Interviewer: This site on a HicB family antitoxin, from a type II toxin-antitoxin system in Acidobacteriota, mixes hydrophobic and acidic side chains on its strands and helices with a loop carrying both charges. How does a nanobody suit all of these at once?

The target sequence is: MKFEGRVWKERGTRHWLVEVPILDVMTQGSTKADAFRMIADAIEELVGRKGFKVSVYPRGDGSFTVGSDRESEWIALMLRRQREAHHLTLAEVARRLGQKSPNAYARYEQGRSRPTVAKLEELLKAIDPGLEPVLKIA

The starting nanobody is: QVQLVESGGGLVQAGGSLRLSCVVSGSISSDNNMGWYRQAPGKQRELVAAIFSDGETYYVDSVKGRFTISKDNAKKTVYLQMNSLKPEDTADYFCNLFSKGRYGIRVWGQGTQVTVSS

Predicted starting complex, target first:
Amino acid sequence: MKFEGRVWKERGTRHWLVEVPILDVMTQGSTKADAFRMIADAIEELVGRKGFKVSVYPRGDGSFTVGSDRESEWIALMLRRQREAHHLTLAEVARRLGQKSPNAYARYEQGRSRPTVAKLEELLKAIDPGLEPVLKIA
Amino acid sequence: QVQLVESGGGLVQAGGSLRLSCVVSGSISSDNNMGWYRQAPGKQRELVAAIFSDGETYYVDSVKGRFTISKDNAKKTVYLQMNSLKPEDTADYFCNLFSKGRYGIRVWGQGTQVTVSS
């Protein structure tokens, strides 16, 4: 599973902006190549686990994708960033899922449980009820 | 812990002006950048303006010449001056802090609603 990112430079600045919106992460670099290194490093710091690596796949049109071979941790990061961007606690998400305790949801954000496709949609809609997931094949 | 508090939203007629404020509390590095995002109902959050730690600015094309981002480092406050407002500017506006380089810090405020009536 890969997520889309954008990289660009505004005319008249020295900064290359780079973001991965679904992970709610943005940083900058002094060059385009530096910006790719910085966004990979920023995502790795957000995970904070030894040996977790992020790969950047440029497309040459100001877009790129990012991925990790550690799928459960990758999905866990995305859920955490989406929840935090919506200012939700673990307990609030668990309540929206009809769960008595935050522990069952929290296992997904810890990378301890790997959701099915149907479960992943349910979790994302608990965070953002207006969300309409779409599948894109690159 | 870093916290961001937005204020200054409200109802305004088209062609009017508003000034949004974002007060930063907590301990932050001098290398942090500040931005304003907006989100209309049913749409994705979009970057509207950013001010970098070196004072350089960025604006999305749809607001260029109408919006001005600025900061007051002594007050730990970032402003968005919004002039010539249009109904299309109606959204929740969020202040955002994003870190320079590998630190990956990204902090959001709760947002302030701006409604532009025709």
């Amino acid at each position: 599973m890969k997520f889309e990112g954008r990289v660009w430079k505004e005319r008249g600045t020295r900064h290359w902006l780079v973001e991965v919106p679904i992970l709610d992460v943005m940083t900058q670099g002094s060059t385009k190549a530096d910006a790719f290194r910085m966004i990979a490093d920023a995502i790795e710091e957000l995970v904070g686990r030894k040996g977790f690596k992020v790969s950047v796949y440029p497309r040459g049109d100001g877009s790129f994708t990012v991925g990790s071979d550690r799928e459960s941790e990758w999905i866990a990061l995305m859920l955490r960033r989406q929840r935090e961007a919506h200012h939700l606690t673990l307990a609030e998400v668990a309540r929206r899922l009809g769960q008595k305790s935050p522990n069952a949801y929290a296992r997904y954000e810890q990378g301890r449980s790997r959701p099915t496709v149907a479960k992943l949609e349910e979790l994302l809609k608990a965070i953002d009820p207006g969300l309409e997931p779409v599948l894109k094949i690159a | 812990q870093v916290q961001l508090v937005e204020s200054g939203g409200g109802l305004v007629q088209a062609g009017g002006s508003l000034r949004l404020s974002c007060v930063v509390s907590g301990s932050i590095s001098s290398d942090n950048n500040m931005g304003w995002y907006r989100q209309a109902p049913g749409k994705q959050r979009e970057l509207v303006a950013a001010i970098f730690s070196d004072g350089e600015t960025y604006y999305v094309d749809s607001v260029k010449g109408r919006f001005t981002i600025s900061k007051d480092n002594a007050k730990k406050t970032v402003y968005l001056q919004m002039n010539s407002l249009k109904p299309e500017d109606t959204a929740d506006y969020f202040c955002n802090l994003f870190s320079k380089g590998r630190y990956g810090i990204r902090v959001w405020g709760q947002g302030t609603q701006v409604t532009v009536s025709s």

Designer: It begins with CDR2 against the loop and CDR3 along the strands, reaching a helix. The structures and outcomes we discuss are all computed, and none is measured. Numbering runs sequentially along each chain, with no antibody scheme. Each step makes substitutions in the parent, the best nanobody so far, and is compared with it.

Interviewer: Take K100M, in CDR3. Lys100 rests against the target's Gln28. What happens with methionine?

Designer: The variant ranks worse, so lysine stays. No reliable binding pose emerges, which leaves no contacts to inspect. Methionine keeps a long chain but loses the polar tip, perhaps a poor match for a glutamine neighbour.

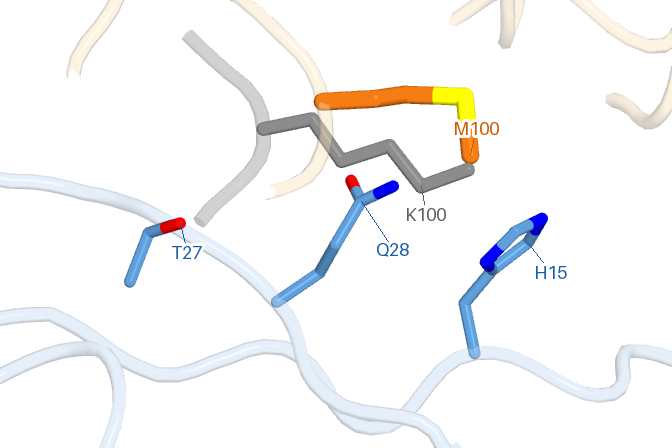
K100M near target His15, Thr27 and Gln28, with the old side chain gray, the new one orange and target residues blue. Here and below, any dashes link polar atoms that lie close in one sampled model; only those that persist from model to model count as bonds in the text.

Interviewer: What about F52Q with D54I, in CDR2? Phe52 lies against target His15, Leu17 and Gln28, while Asp54 forms a salt bridge with Arg14 and a hydrogen bond with His15.

Designer: The pair is predicted to diminish binding and is dropped. Again the pose is uncertain. An aromatic surface and a charge partner disappear together, so either loss could be responsible.

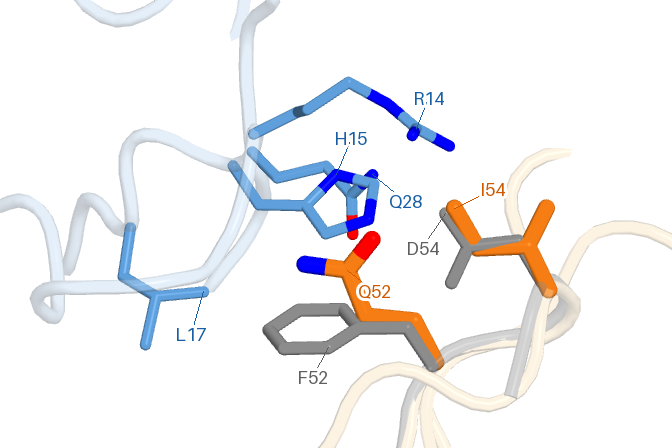
F52Q and D54I laid onto the parent's pose, with target Arg14, His15, Leu17 and Gln28.

Interviewer: E56D shortens a CDR2 acid. Glu56 touches target Thr13, hydrogen-bonds to His15 and the Arg14 backbone, and forms a salt bridge with Arg14.

Designer: Predicted affinity increases, and this becomes the parent. Asp56 keeps the backbone bond and gains one to Thr13, giving up the salt bridge and His15 bond in this model. The binder's Tyr58 now bonds to target Trp8, and its Phe98 meets Leu17. The shorter acid may let the surfaces settle closer.

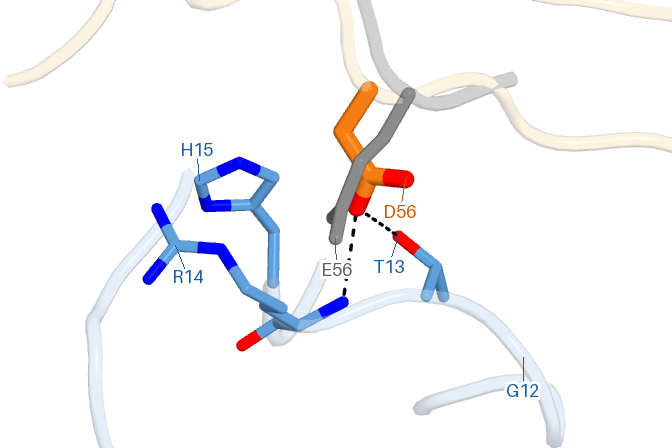
E56D beside target Gly12, Thr13, Arg14 and His15.

Interviewer: And D56G? It removes the side chain that touches target Thr13 and His15 and bonds to Thr13 and the Arg14 backbone.

Designer: That is expected to be a weaker binder, so Asp56 remains. Glycine makes no lasting contact. The binder also loses Asp54's salt bridge, Tyr58's bond to Trp8 and Phe98's contact with Leu17, suggesting that the aspartate steadies more than its own patch.

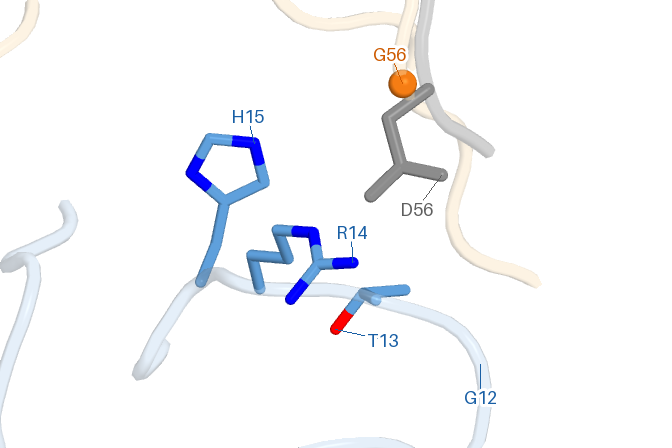
D56G beside target Gly12, Thr13, Arg14 and His15.

Interviewer: Next door is T57N. Thr57 only grazes the target's Thr13.

Designer: It ranks worse and is set aside. Asparagine also just grazes Thr13, but the binder's Asp56 loses its hold on that residue, and Tyr58 its bond to Trp8. The effect may be indirect, through the shape of CDR2.

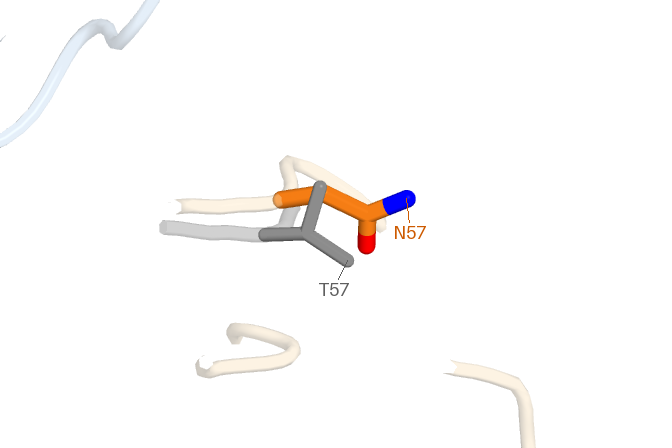
T57N, with no target residue close enough to be drawn.

Interviewer: How does Y58R fare with S99V? Tyr58 bonds to target Trp8 and lies against Trp8, Glu10 and Leu17. Ser99, in CDR3, makes a backbone hydrogen bond with target Thr27.

Designer: The combination is predicted to be severely damaging, and the parent stands. No dependable pose is found. Arginine removes a well-placed ring, and branched valine might disturb the CDR3 backbone, but this step cannot separate the two.

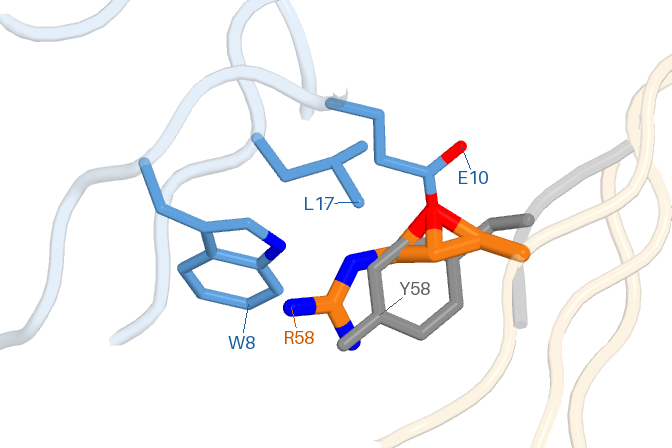
Y58R with target Trp8, Glu10 and Leu17.

Interviewer: R106Q removes a charge from CDR3. Arg106 forms salt bridges with target Glu19 and Asp24 and lies along Asp24, Val25 and Met26.

Designer: The substitution is predicted to be advantageous and is carried forward. Gln106 hydrogen-bonds to Asp24, and the binder's framework Tyr37 now touches Met26. Exposed salt bridges can contribute little once the cost of shedding water is paid, so a smaller neutral side chain may fit better here.

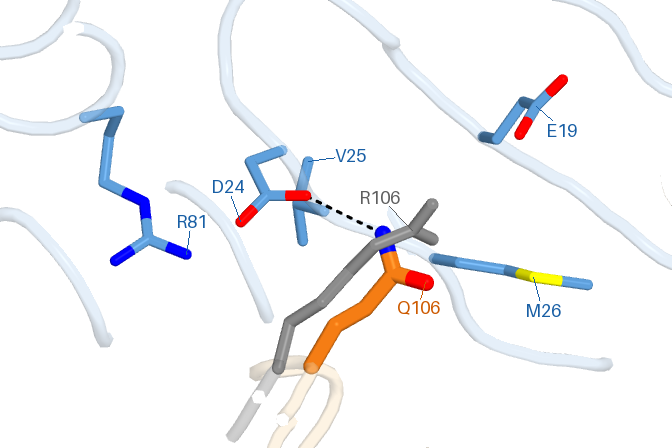
R106Q with target Glu19, Asp24, Val25, Met26 and Arg81.

Interviewer: Consider D56E with T57S. Asp56 sits against target Thr13, Arg14 and His15, bonding to Thr13 and the Arg14 backbone. In this parent, Thr57 has a backbone bond to Thr13.

Designer: Predicted affinity decreases sharply, and neither is kept. Glu56 bonds to His15 and the Arg14 backbone, but both hydrogen bonds to Thr13 vanish, as does Tyr58's to Trp8. That agrees with the earlier preference for the shorter acid, although serine may share the blame.

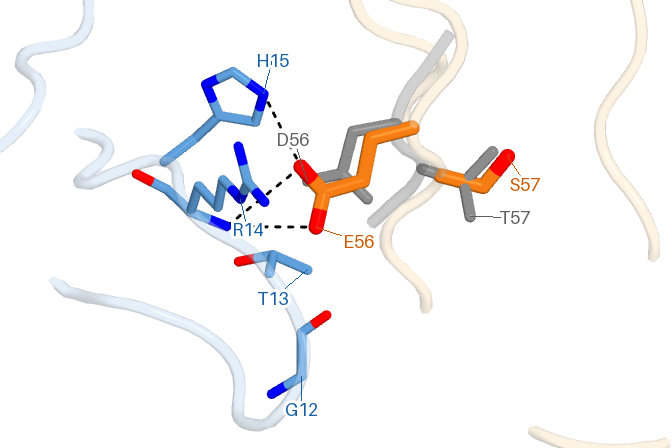
D56E and T57S beside target Gly12, Thr13, Arg14 and His15.

Interviewer: What of D54E with I105V? Asp54 pairs with target Arg14 and bonds to His15, while Ile105, in CDR3, has no consistent contact.

Designer: This ranks far worse and is discarded. Glu54 merely rests against Arg14, and Val105 brushes target Leu46. The binder's Asp56 trades its Thr13 contacts and Arg14 backbone bond for a bond to His15, and its Leu47 meets Met26. The longer acid plausibly upsets the loop contacts, though valine's part is unresolved.

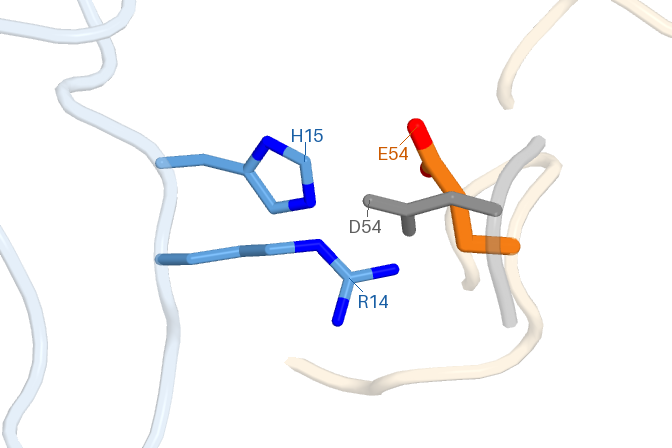
D54E with target Arg14 and His15.

Interviewer: F98W and K100S both alter CDR3. Phe98 covers target Leu17 and Met26, and Lys100 leans on Gln28.

Designer: Together they are predicted to boost binding, giving a new parent. Trp98 keeps both hydrophobic contacts and adds a hydrogen bond to Gln28, and Ser100 bonds to Gln28 too. An indole NH and a small hydroxyl seem suited to that amide, but neither can take the credit alone.

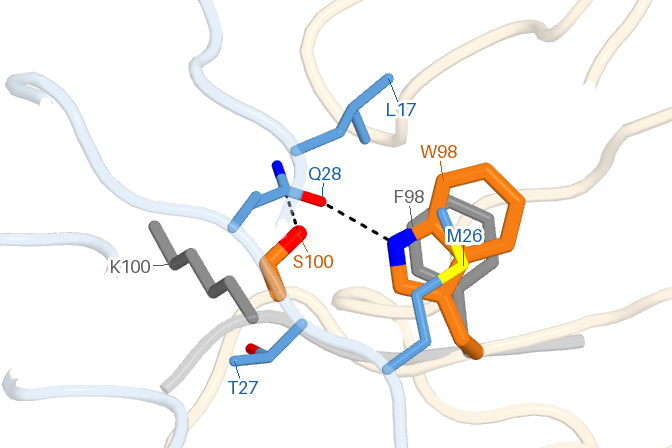
F98W and K100S with target Leu17, Met26, Thr27 and Gln28.

Interviewer: In CDR1, Asn33 also hydrogen-bonds to target Gln28. What does N33D do?

Designer: It is expected to be a much weaker binder, so asparagine stays. The model offers no trustworthy pose. Aspartate has nearly the same shape, but its side chain cannot donate a hydrogen bond, and it probably brings an unpaired charge into the interface.

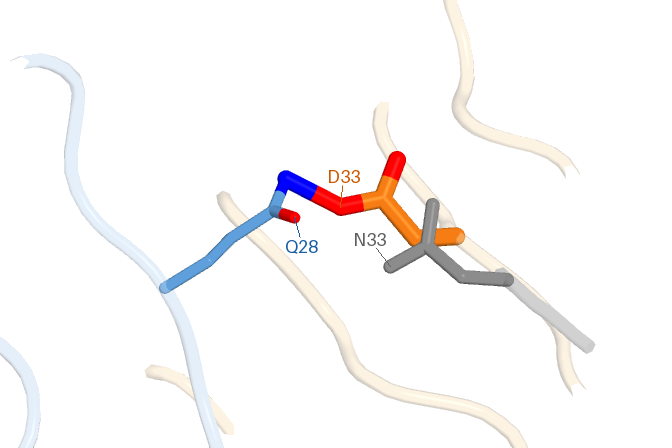
N33D with target Gln28.

Interviewer: How about T57H with R102T? Thr57 has its backbone bond to target Thr13, and Arg102, in CDR3, only skims Asp41, Ala42 and Glu45 on a target helix.

Designer: The variant ranks better, and both join the parent. His57 preserves the backbone bond. Thr102 nestles against Met38, Asp41 and Ala42 and hydrogen-bonds to Glu45. The binder's Ser100 gains a backbone bond to Thr27, and its Asp61 a salt bridge with target Arg11, although its Lys64 also nears that positive charge. A compact threonine may fit the helix better, but histidine could contribute too.

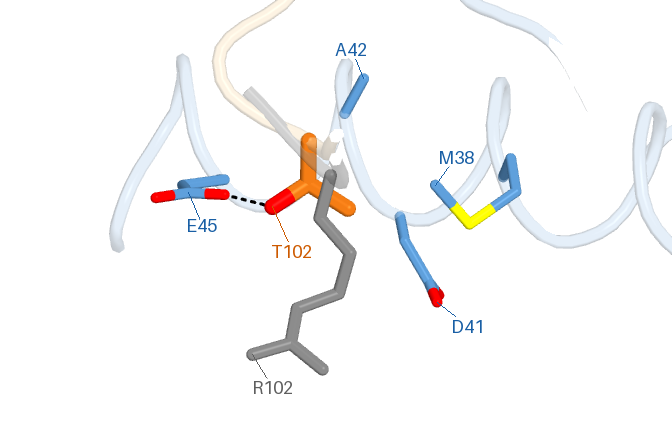
R102T with target Met38, Asp41, Ala42 and Glu45.

Interviewer: F52L keeps a hydrophobic side chain where Phe52 meets target His15, Leu17 and Gln28. Is that enough?

Designer: Predicted affinity decreases greatly, and Phe52 is retained. Leucine reaches only His15. The binder's Thr102 gains a backbone bond with Ala42, but Asp56 loses the salt bridge it has with Arg14 in this parent, and His57 its bond to Thr13. Leucine seems too small to span the ring's patch.

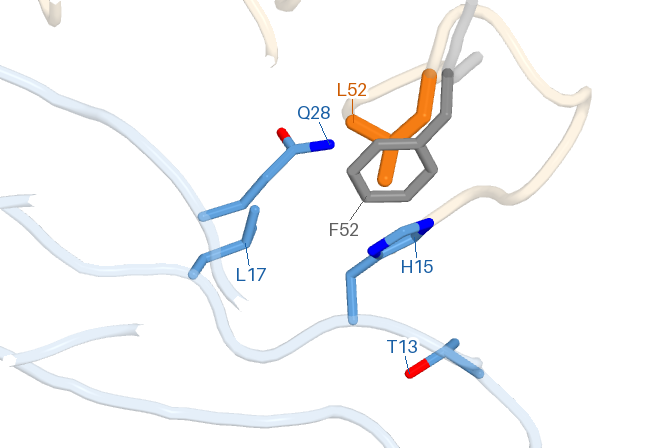
F52L with target Thr13, His15, Leu17 and Gln28.

Interviewer: And F52I, branching nearer the backbone, in place of the ring on those same target residues?

Designer: It too ranks far worse and is dropped. Isoleucine touches only His15, while the binder's His57 loses its bond to Thr13 and Asp61 its salt bridge with Arg11. A broad, flat surface appears to matter beyond hydrophobicity alone.

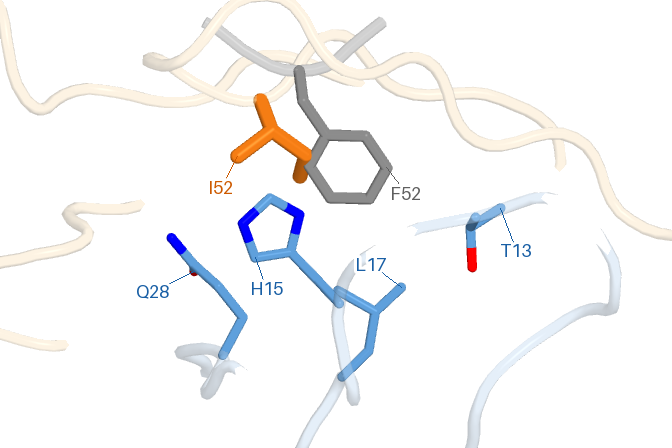
F52I with target Thr13, His15, Leu17 and Gln28.

Interviewer: F52E with D56Y swaps the places of a ring and an acid. Phe52 covers its usual patch, and Asp56 holds target Arg14 by both side chain and backbone.

Designer: The swap is predicted to be highly damaging and is not kept. No convincing pose results. It would put charge near target Leu17 and remove a partner of Arg14, and either could explain the outcome.

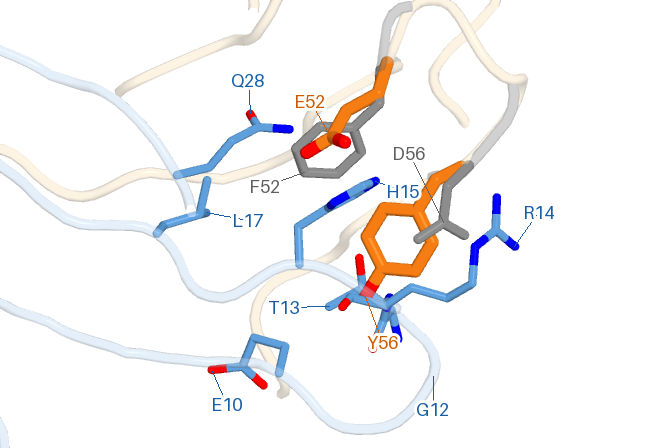
F52E and D56Y laid onto the parent's pose, with target Glu10, Gly12, Thr13, Arg14, His15, Leu17 and Gln28.

Interviewer: G101S adds a side chain in CDR3, where Gly101 makes a backbone bond with target Thr27.

Designer: That is predicted to diminish binding, so glycine stays. Ser101 keeps the bond, but the binder's Ser100 loses its own to Thr27, and Thr102 loses Ala42 and Glu45. Glycine probably permits a backbone shape that positions both neighbours.

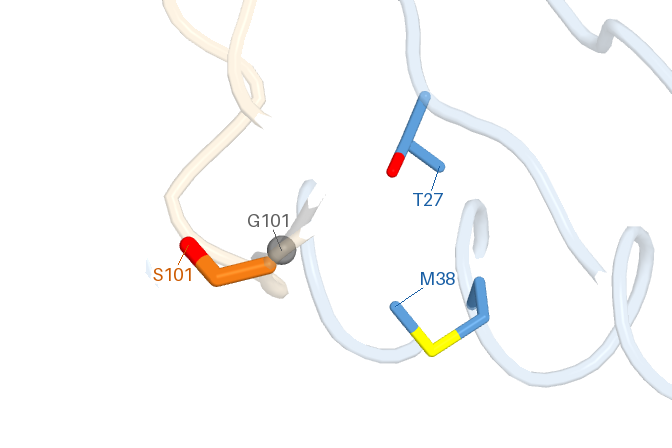
G101S with target Thr27 and Met38.

Interviewer: What about Y58R alone? Tyr58 still bonds to target Trp8 and lies against Trp8, Glu10 and Leu17.

Designer: It ranks far worse, with no reliable pose, and the parent is unchanged. This substitution is therefore predicted to be damaging even without S99V. Any attraction to Glu10 apparently cannot replace the ring's packing and the hydrogen bond.

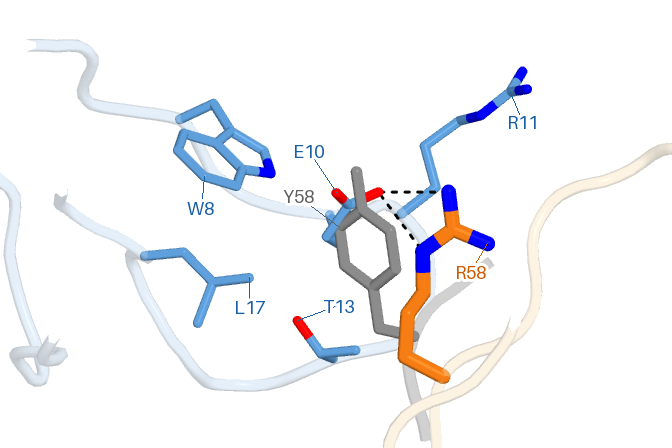
Y58R with target Trp8, Glu10, Arg11, Thr13 and Leu17.

Interviewer: Which design comes out best overall?

Designer: The one carrying E56D, T57H, F98W, K100S, R102T and R106Q. It ranks far better than the start, and its interface is predicted with confidence.

Its sequence is: QVQLVESGGGLVQAGGSLRLSCVVSGSISSDNNMGWYRQAPGKQRELVAAIFSDGDHYYVDSVKGRFTISKDNAKKTVYLQMNSLKPEDTADYFCNLWSSGTYGIQVWGQGTQVTVSS

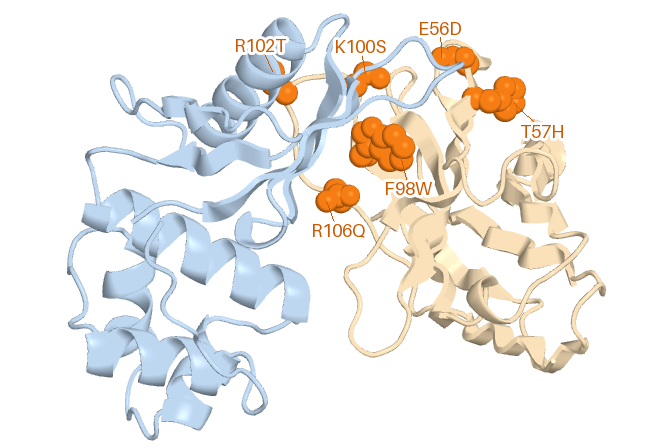
The final complex, with the target pale blue, the binder pale orange and side chains that differ from the start as orange spheres.

Interviewer: So what does this target want from a binder?

Designer: The predictions favor aromatic rings over the target's strands: Phe52 on His15, Leu17 and Gln28, Tyr58 on Trp8 and Leu17, and Trp98 on Leu17 and Met26. They favor short acids, Asp54 and Asp56, at the loop around target Arg14, and neutral hydrogen-bonding partners, Asn33 and Ser100, at target Gln28. In CDR3, Gly101 follows target Thr27, Thr102 fits the helix and Gln106 meets Asp24. Support for Asp54, Trp98, Ser100 and Thr102 is less direct, because it comes from paired substitutions.

They argue against replacing the rings at binder positions 52 and 58, lengthening the acids or stripping the side chain at 56, putting an acid at 33, and adding a side chain at 101. Nor does an acidic patch necessarily call for arginine: the best predicted design meets target Asp24 and Glu45 with neutral polar residues.